# Editing a minibinder against a SocA-like Panacea domain protein

The target was an antitoxin SocA-like Panacea domain-containing protein from Pseudomonadota. All structures and binding changes here were computed, not measured.

Target sequence: MSSKSLAVAQYILDRCHEWHDGAVTPMQLIKLVYIAHGYMLGKNGEPLLDEPVEAWKYGPVVRSVYDVVRKYQSSPVEAVGGSQRWKSGFSEDEKDVMDDVADIYGDVDGIRLSAATHKPDTPWSRTWERNGQNSFISNDLIENFYSRILNQPTHSSL

Starting 75-residue binder: SEEKIIKAMLSLAAIVTEMAKKFGLKKAYAEYKLSDNIIVEALLFYNFDGKMVIKFKVTFKDENGKETIKFYTLN

Backbone model:
């Protein structure tokens, strides 16, 4: 279980609550954490997460976050348990990425985020087609995808 | 009053829009302290659909320092 992944999830949850008037579900939060990892790789060439992203039936999953927030089922996530164990803090680049992702995607419902993250020609679909479910989505695939998306002039994001 | 809050939000919307246009920014933030007990904040960004959005957060403080927050959106 990664305390960094849990801290990322808590940070994003807090930022969503700062600017969006809606609840954040487990499906939303799991996808937001993945997208933030993608943005950090795409913008800065460095991983946000210190655990692998997994390819599941309904898209990319960060296992530590799933394990902690699954108890909420389809209800609002109130807190990410274990997030306080991460004591190192976040760099300014990491905070900027998490703020941007929460602001851009934080009020998009989980079904729509799930659909967007497992479309054809995504890191998920390339992994799923080769290796099947519960395979690891390589950071190289994620970085290549998000660097292309974020360098486009009209970046309607994934 | 509600009228003063709406005027503050409209003024902040103009400010963040001009900042984004003038400096080529994809994100802009501004705030205004309407009174000792009321702060209005505006955040401009482009949403998932690529549309410019301005969100507002109005924070009210009571005598005990307790905060109440209201959210508004301008598309």
């Amino acid at each position: 279980m990664s305390s960094k992944s849990l801290a990322v999830a808590q940070y994003i949850l807090d930022r969503c609550h700062e600017w969006h008037d809606g609840a954040v579900t487990p499906m939303q939060l799991i996808k937001l954490v993945y997208i933030a990892h993608g943005y950090m790789l795409g913008k800065n060439g460095e991983p946000l997460l210190d655990e692998p992203v997994e390819a599941w039936k309904y898209g990319p999953v960060v296992r530590s976050v799933y394990d902690v927030v699954r108890k909420y089922q389809s209800s609002p996530v109130e807190a990410v348990g274990g997030s306080q164990r991460w004591k190192s803090g976040f760099s300014e680049d990491e905070k900027d990425v998490m703020d941007d992702v929460a602001d851009i995607y934080g009020d998009v419902d989980g079904i729509r985020l799930s659909a967007a993250t497992h479309k054809p020609d995504t890191p998920w679909s390339r992994t799923w087609e080769r290796n099947g479910q519960n395979s690891f989505i390589s950071n190289d695939l994620i970085e290549n995808f998000y660097s292309r998306i974020l360098n486009q002039p009209t970046h309607s994001s994934l | 009053s509600e009228e003063k809050i709406i005027k503050a939000m409209l003024s902040l919307a103009a400010i963040v829009t001009e900042m984004a246009k003038k400096f080529g920014l994809k994100k802009a933030y501004a705030e205004y302290k309407l009174s000792d007990n009321i702060i209005v904040e505006a955040l401009l960004f482009y949403n998932f659909d690529g549309k410019m959005v301005i969100k507002f957060k109005v924070t009210f403080k009571d005598e005990n320092g307790k905060e109440t927050i209201k959210f508004y959106t301008l598309n």

The binder presented its strands and loops to the target. Its Tyr29, Leu43, Lys55, Lys57 and Phe71 gathered around target Trp19, while its Phe45 rested against target Asp103 and Ile104. Binder Phe48 reached from a loop to target Tyr105, Val108 and Arg112. Salt bridges joined three binder lysines to acidic target residues, and binder Asp49 to target Arg112.

Each variant was built from and compared with the reference, the best design so far.

## Variant 1

Leu43Phe enlarged a strand residue that lay against target Trp19. The edit was expected to lower affinity sharply and was dropped. No reliable pose emerged; the ring may have been too bulky beside the tryptophan.

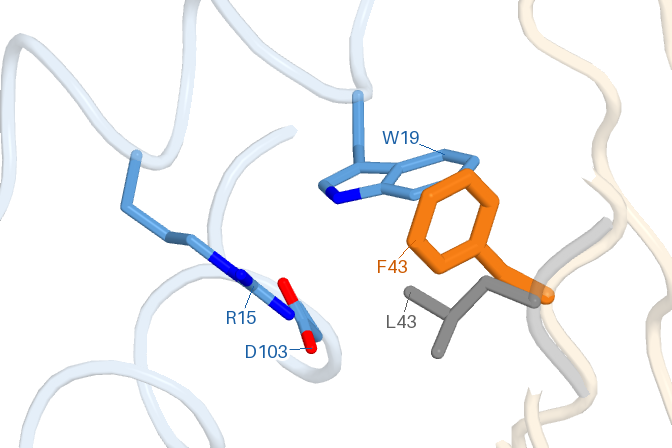
Leu43Phe overlaid on the earlier pose near target Arg15, Trp19 and Asp103, with the old side chain gray, the new orange and target residues blue. Here and below, any dashes link polar atoms that lie close in one sampled model; some don't hold up in repeat predictions, and the text doesn't count them.

## Variant 2

Leu43Asn, Asn47Tyr, Asp49Glu and Lys55Ile came together. The leucine had touched target Trp19, and the lysine target Trp19, His20 and Asp107. Predicted engagement fell far below the reference, which stayed. The binder could not be placed with confidence. Lost packing and charge pairing were plausible causes, though no edit was isolated.

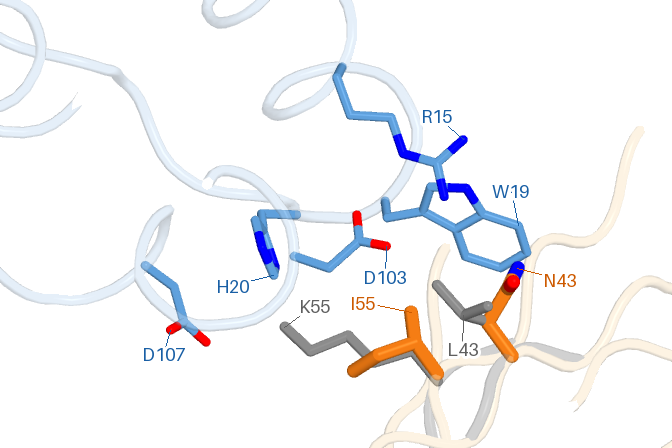
Lys55Ile and Leu43Asn overlaid on the earlier pose near target Trp19, His20 and Asp107.

## Variant 3

Tyr29Leu and Phe48His replaced rings that met, respectively, target Trp19 and target Tyr105, Val108 and Arg112. The modelled binder appeared to bind less tightly, and neither edit was kept. Binder Leu29 still touched target Trp19. Binder His48 gained a backbone hydrogen bond with target Ser157 but lost target Arg112, hinting that a smaller, more polar ring covered this patch poorly, although either edit could have been responsible.

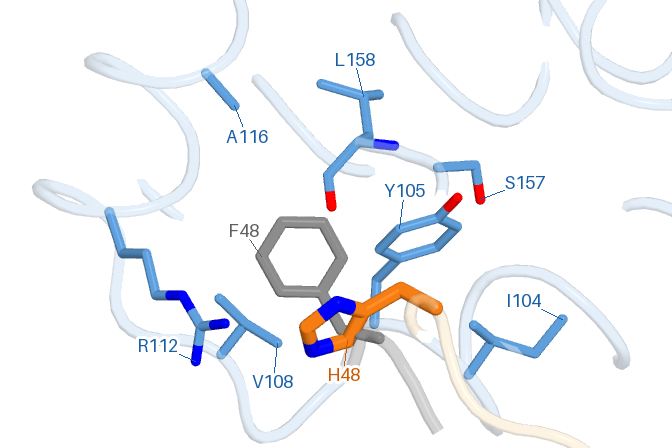
Phe48His with target Tyr105, Val108, Arg112 and Ser157.

## Variant 4

Asp49Lys reversed a loop charge that had paired with target Arg112. The binder was predicted to hold on about as tightly as the reference, which was retained. Two positive charges now sat close together without evident cost, suggesting that the salt bridge had contributed little.

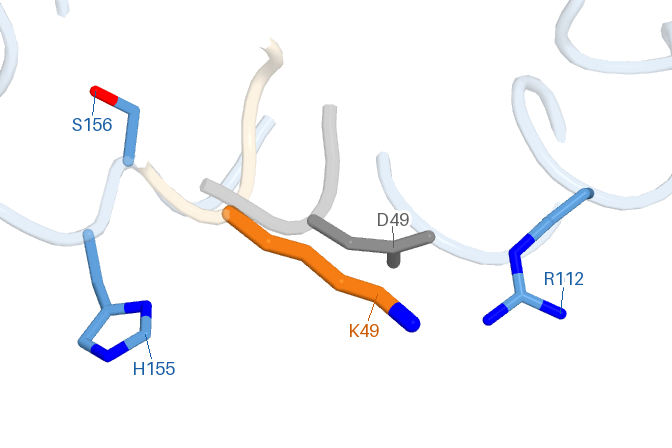
Asp49Lys with target Arg112, His155 and Ser156.

## Variant 5

Tyr46Asp changed a strand residue that grazed target Ile104, and Asp49Asn neutralized the partner of target Arg112. The pair was expected to lower affinity and was discarded. Binder Asp46 still grazed target Ile104, binder Asn49 brushed target His155 and Ser156, and binder Phe48 lost contact with target Arg112. Since position 49 had tolerated charge reversal, suspicion fell on Tyr46Asp: aspartate generally suits strands poorly.

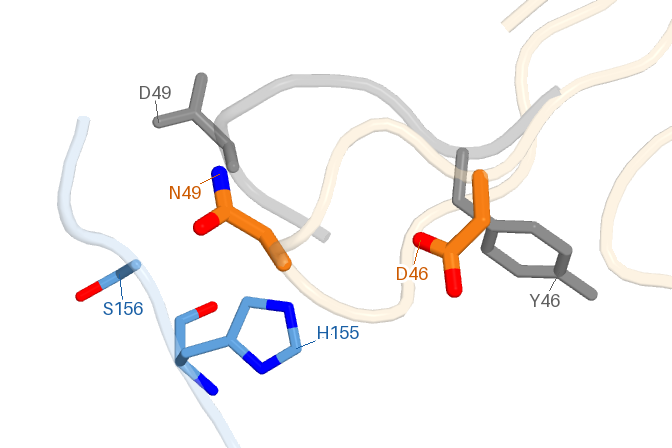
Asp49Asn and Tyr46Asp with target His155 and Ser156, the old binder overlaid on the new pose.

## Variant 6

Lys27Thr, Glu41Asp, Leu43Phe and Lys57Asn were combined. Binder Lys27 had paired with target Asp100 and Asp103, while the others bordered target Trp19. Computed engagement was greatly reduced, with no dependable pose, and the reference stood. Leu43Phe had been damaging alone and could have explained this result by itself.

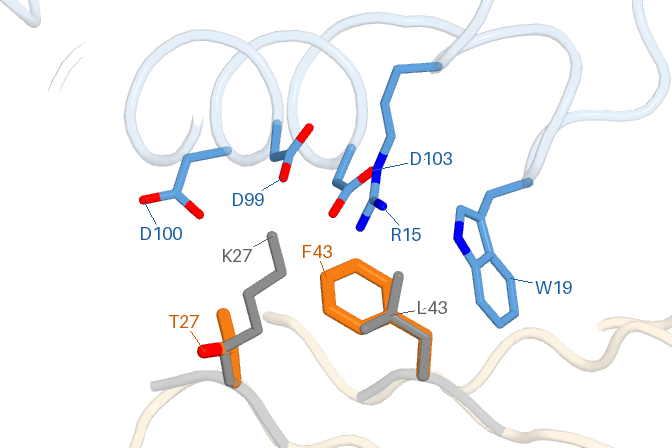
Lys27Thr and Leu43Phe overlaid on the earlier pose near target Trp19, Asp100 and Asp103.

## Variant 7

Phe48Val, Lys55Arg, Lys57Gln and Phe71Ile altered the ring against target Tyr105 and three neighbors of target Trp19. In the prediction, the binder appeared to bind far less tightly, and the edits were abandoned. Its placement was uncertain; disturbing both patches at once may have removed too much packing.

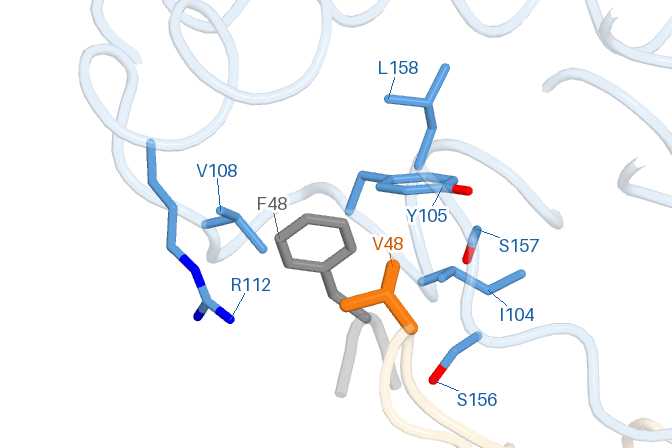
Phe48Val overlaid on the earlier pose near target Tyr105, Val108 and Arg112.

## Variant 8

Lys26Thr and Lys27Tyr removed two loop charges, the first skimming target Gln152 and His155, the second bridging target Asp100 and Asp103. The binder was predicted to hold on much more loosely, so the reference remained. No convincing complex formed in the model, perhaps because tyrosine could not replace those salt bridges.

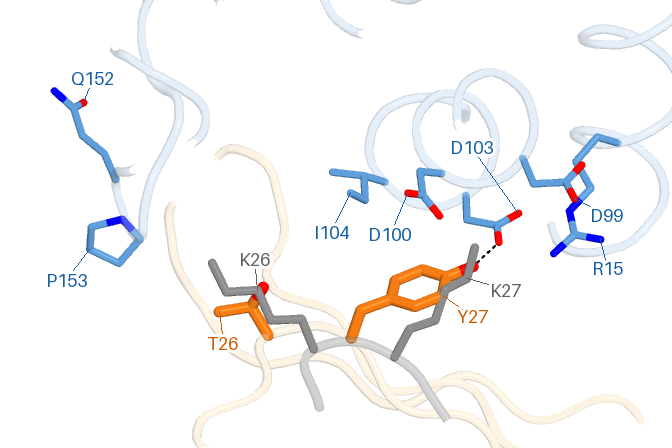
Lys27Tyr and Lys26Thr with target Asp100, Asp103 and Gln152.

## Variant 9

Lys57Arg exchanged a strand residue that touched target Trp19 and formed a salt bridge with target Glu18. The edit was expected to raise affinity, and this variant became the reference. The arginine lay against both residues, with a hydrogen bond to the backbone of target Glu18 replacing the salt bridge. Its flat guanidinium group probably combined packing and hydrogen bonding better than lysine's amine.

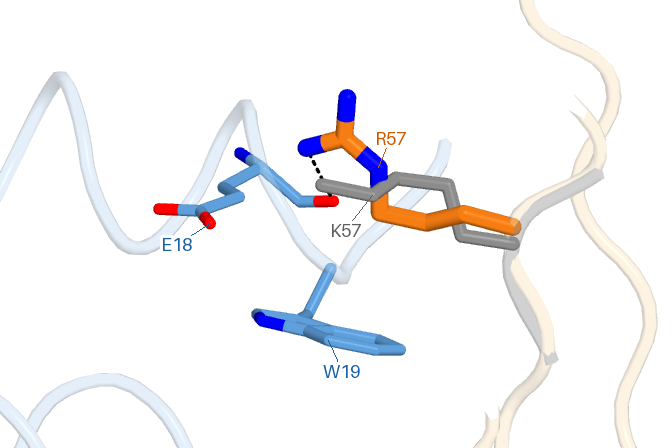
Lys57Arg with target Glu18 and Trp19.

## Variant 10

Phe71Trp enlarged a ring that contacted target Glu18, Trp19 and Asp21. Predicted engagement was reduced, and the edit was dropped. The indole kept the latter two contacts and traded packing against target Glu18 for a hydrogen bond to its backbone. The added bulk may have cost more than that bond returned.

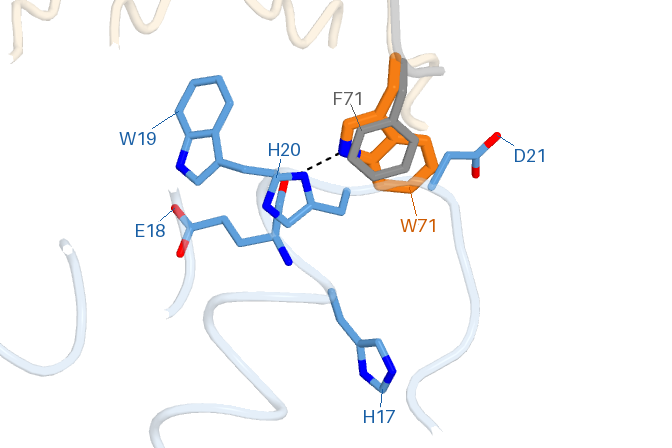
Phe71Trp with target Glu18, Trp19 and Asp21.

## Variant 11

Asn47Ile, Phe48Gln, Lys55Val and Arg57Met were made together. In this reference, binder Phe48 also reached target Ser157 and Leu158, while the two basic residues hydrogen-bonded to target His20 and Glu18. The modelled binder appeared to bind far less tightly and was set aside. It had no trustworthy pose, possibly reflecting the joint loss of a ring and two positive charges.

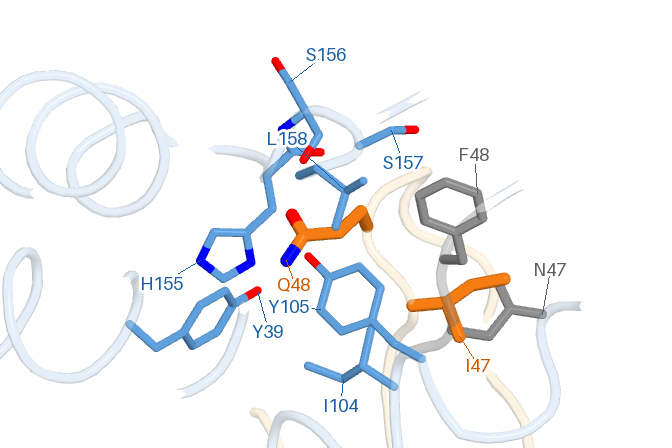
Phe48Gln and Asn47Ile overlaid on the earlier pose near target Ile104, Tyr105 and Leu158.

## Variant 12

Phe48Tyr added a hydroxyl to the ring beside target Tyr105, and Phe71Leu shrank the residue against target Glu18, Trp19 and Asp21. The binder was predicted to hold on more tightly, and both edits entered the reference.

Binder Tyr48 kept most of the ring's packing and gained backbone hydrogen bonds with target Ile104 and Ser156. Binder Leu71 met target His20 and Asp21, and binder Lys55 gained a hydrogen bond to the backbone of target Trp19. Better seating seemed plausible, but neither edit could be credited alone.

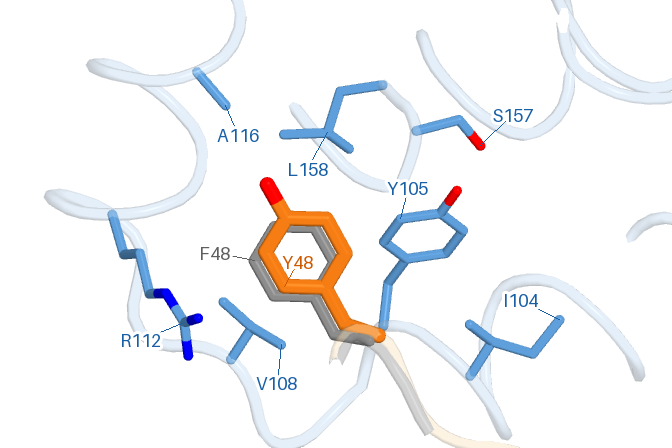
Phe48Tyr with target Ile104, Tyr105, Val108, Arg112 and Leu158.

## Variant 13

Lys27Val and Tyr48Glu replaced the partner of target Asp100 and Asp103 and the ring against target Tyr105 and Val108. They were expected to lower affinity greatly and were rejected. The binding geometry was unresolved; lost salt bridges and a charge on a largely nonpolar patch were both possible causes.

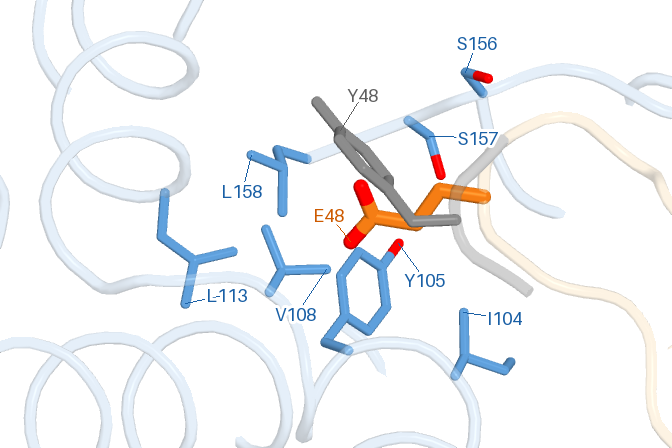
Tyr48Glu overlaid on the earlier pose near target Ile104, Tyr105 and Val108.

## Variant 14

Asp49Gln changed the partner of target Arg112, alongside binder edits Glu18Ser, Ser35Thr and Leu74Arg at positions without persistent target contact. Computed engagement was comparable to the reference, which stayed. Binder Gln49 only brushed target His155, and hydrogen bonds to the backbones of target Ile104 and Trp19 disappeared. The salt bridge again looked dispensable.

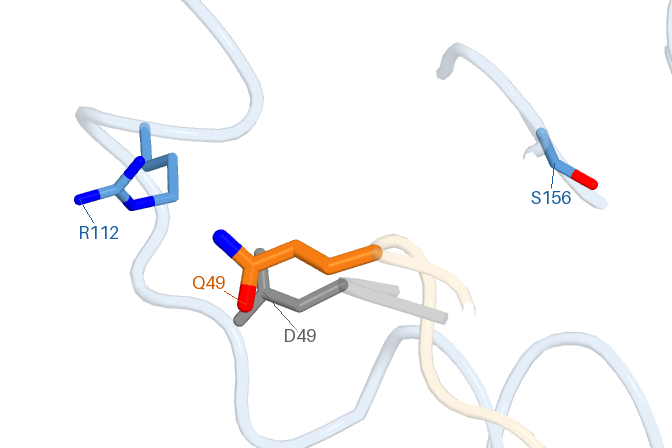
Asp49Gln with target Arg112 and Ser156.

## Variant 15

Lys27Tyr, Gly50Gln, Lys55Tyr and Leu71Glu were combined. The lysines had paired with target Asp100, Asp103 and Asp107, and the leucine had touched target His20 and Asp21. The binder appeared to bind much less tightly in the model, and nothing was kept. No pose was reliable, but removing positive charge and adding negative charge probably mismatched this acidic surface.

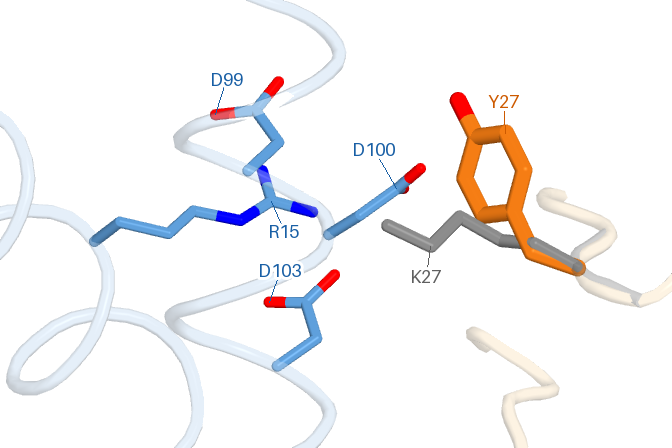
Lys27Tyr overlaid on the earlier pose near target Arg15, Asp100 and Asp103.

## Variant 16

Lys7Ala and Ser35Thr altered helix and strand positions that made no lasting target contact. The binder was predicted to hold on about as tightly as the reference, which remained. Neither new residue engaged the target, a likely reason for the unchanged result.

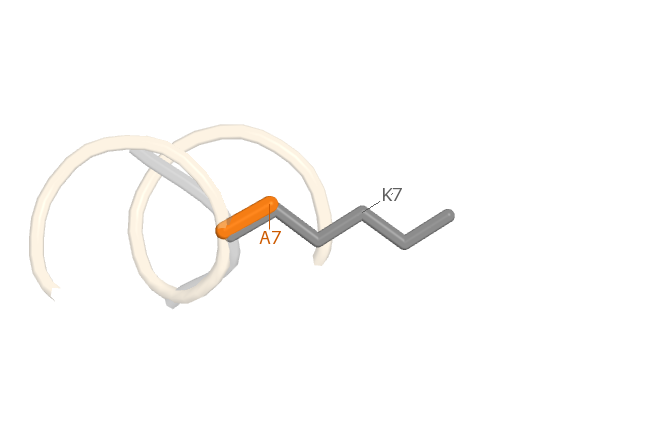
Lys7Ala, with no target residue close enough to draw.

## Variant 17

Lys7Ala, Ala28Val, Tyr46Phe and Ile69Val came together. Of the old residues, only the tyrosine reached the target, lightly, at Ile104. The set was expected to raise affinity and became the reference. Binder Phe46 kept that marginal contact, the others made no steady ones, and binder Lys55 lost its bond to the backbone of target Trp19. The contacts did not explain the gain; a steadier sheet was one possibility.

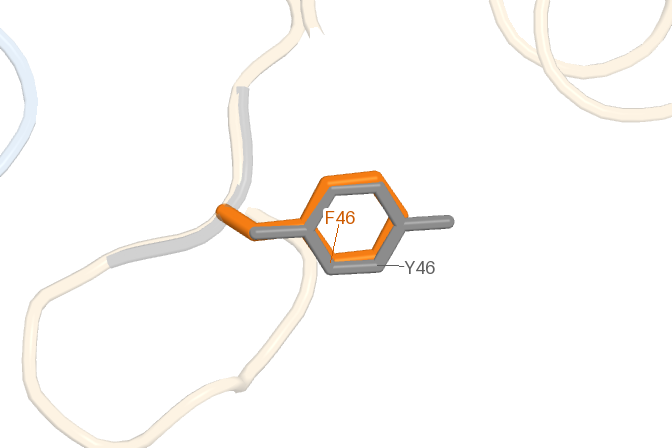
Tyr46Phe, with no target residue close enough to draw.

## Variant 18

Lys27Arg, Leu43Lys, Phe45Met and Phe56Ala changed residues that collectively faced target Trp19, Asp100, Asp103 and Ile104. Predicted engagement dropped far below the reference, which stood. The model found no secure placement. A charge beside target Trp19 or the loss of two strand rings could have been responsible.

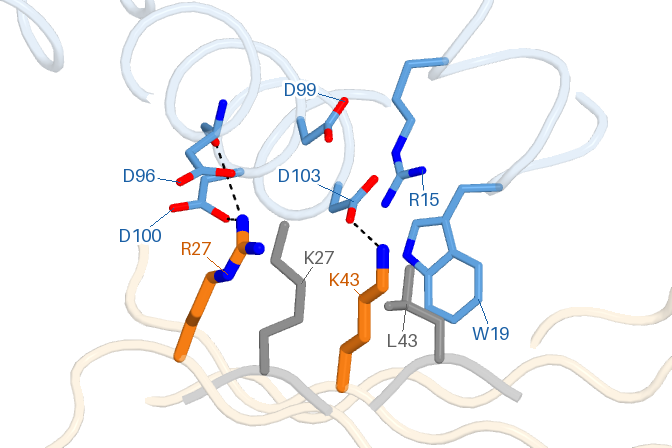
Lys27Arg and Leu43Lys with target Trp19, Asp100 and Asp103.

## The final design

Variant 17 was the overall best, with predicted binding far better than the start. It carried Lys7Ala, Ala28Val, Tyr46Phe, Phe48Tyr, Lys57Arg, Ile69Val and Phe71Leu, and its interface was modelled with confidence.

Final sequence: SEEKIIAAMLSLAAIVTEMAKKFGLKKVYAEYKLSDNIIVEALLFFNYDGKMVIKFRVTFKDENGKETVKLYTLN

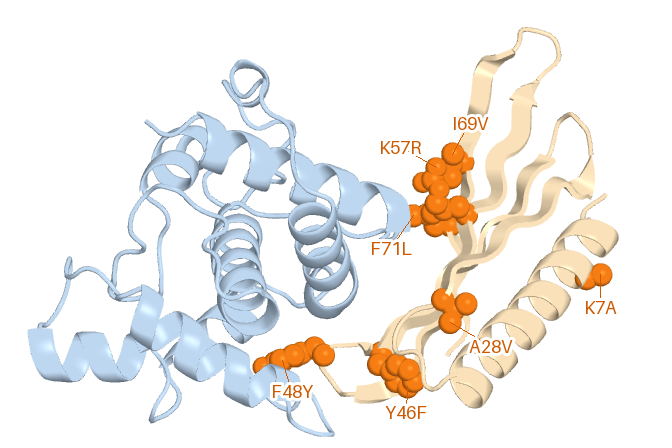
The final complex, with the target pale blue, the binder pale orange and side chains differing from the start as orange spheres.

## What this target wants

The predictions favored two packed patches supported by positive charge. Around target Trp19, they favored binder Tyr29, leucine over phenylalanine at 43, and arginine over lysine at 57. Nearby, binder position 71 accommodated leucine, whereas tryptophan was disfavored. At the second patch, the best design kept Phe45 against target Asp103 and Ile104 and placed Tyr48 against target Tyr105, Val108, Arg112 and Leu158.

Binder Lys27 and Lys55 matched target Asp100, Asp103 and Asp107. Every variant replacing either lysine, or putting anything but phenylalanine or tyrosine at 48, had weaker predicted binding, though always alongside other edits. Binder position 49 was permissive despite its salt bridge. Overall, the predictions favored keeping those lysines and aromatic rings at binder positions 46 and 48, while avoiding extra bulk or polarity at 43 and added negative charge opposite the target's aspartates.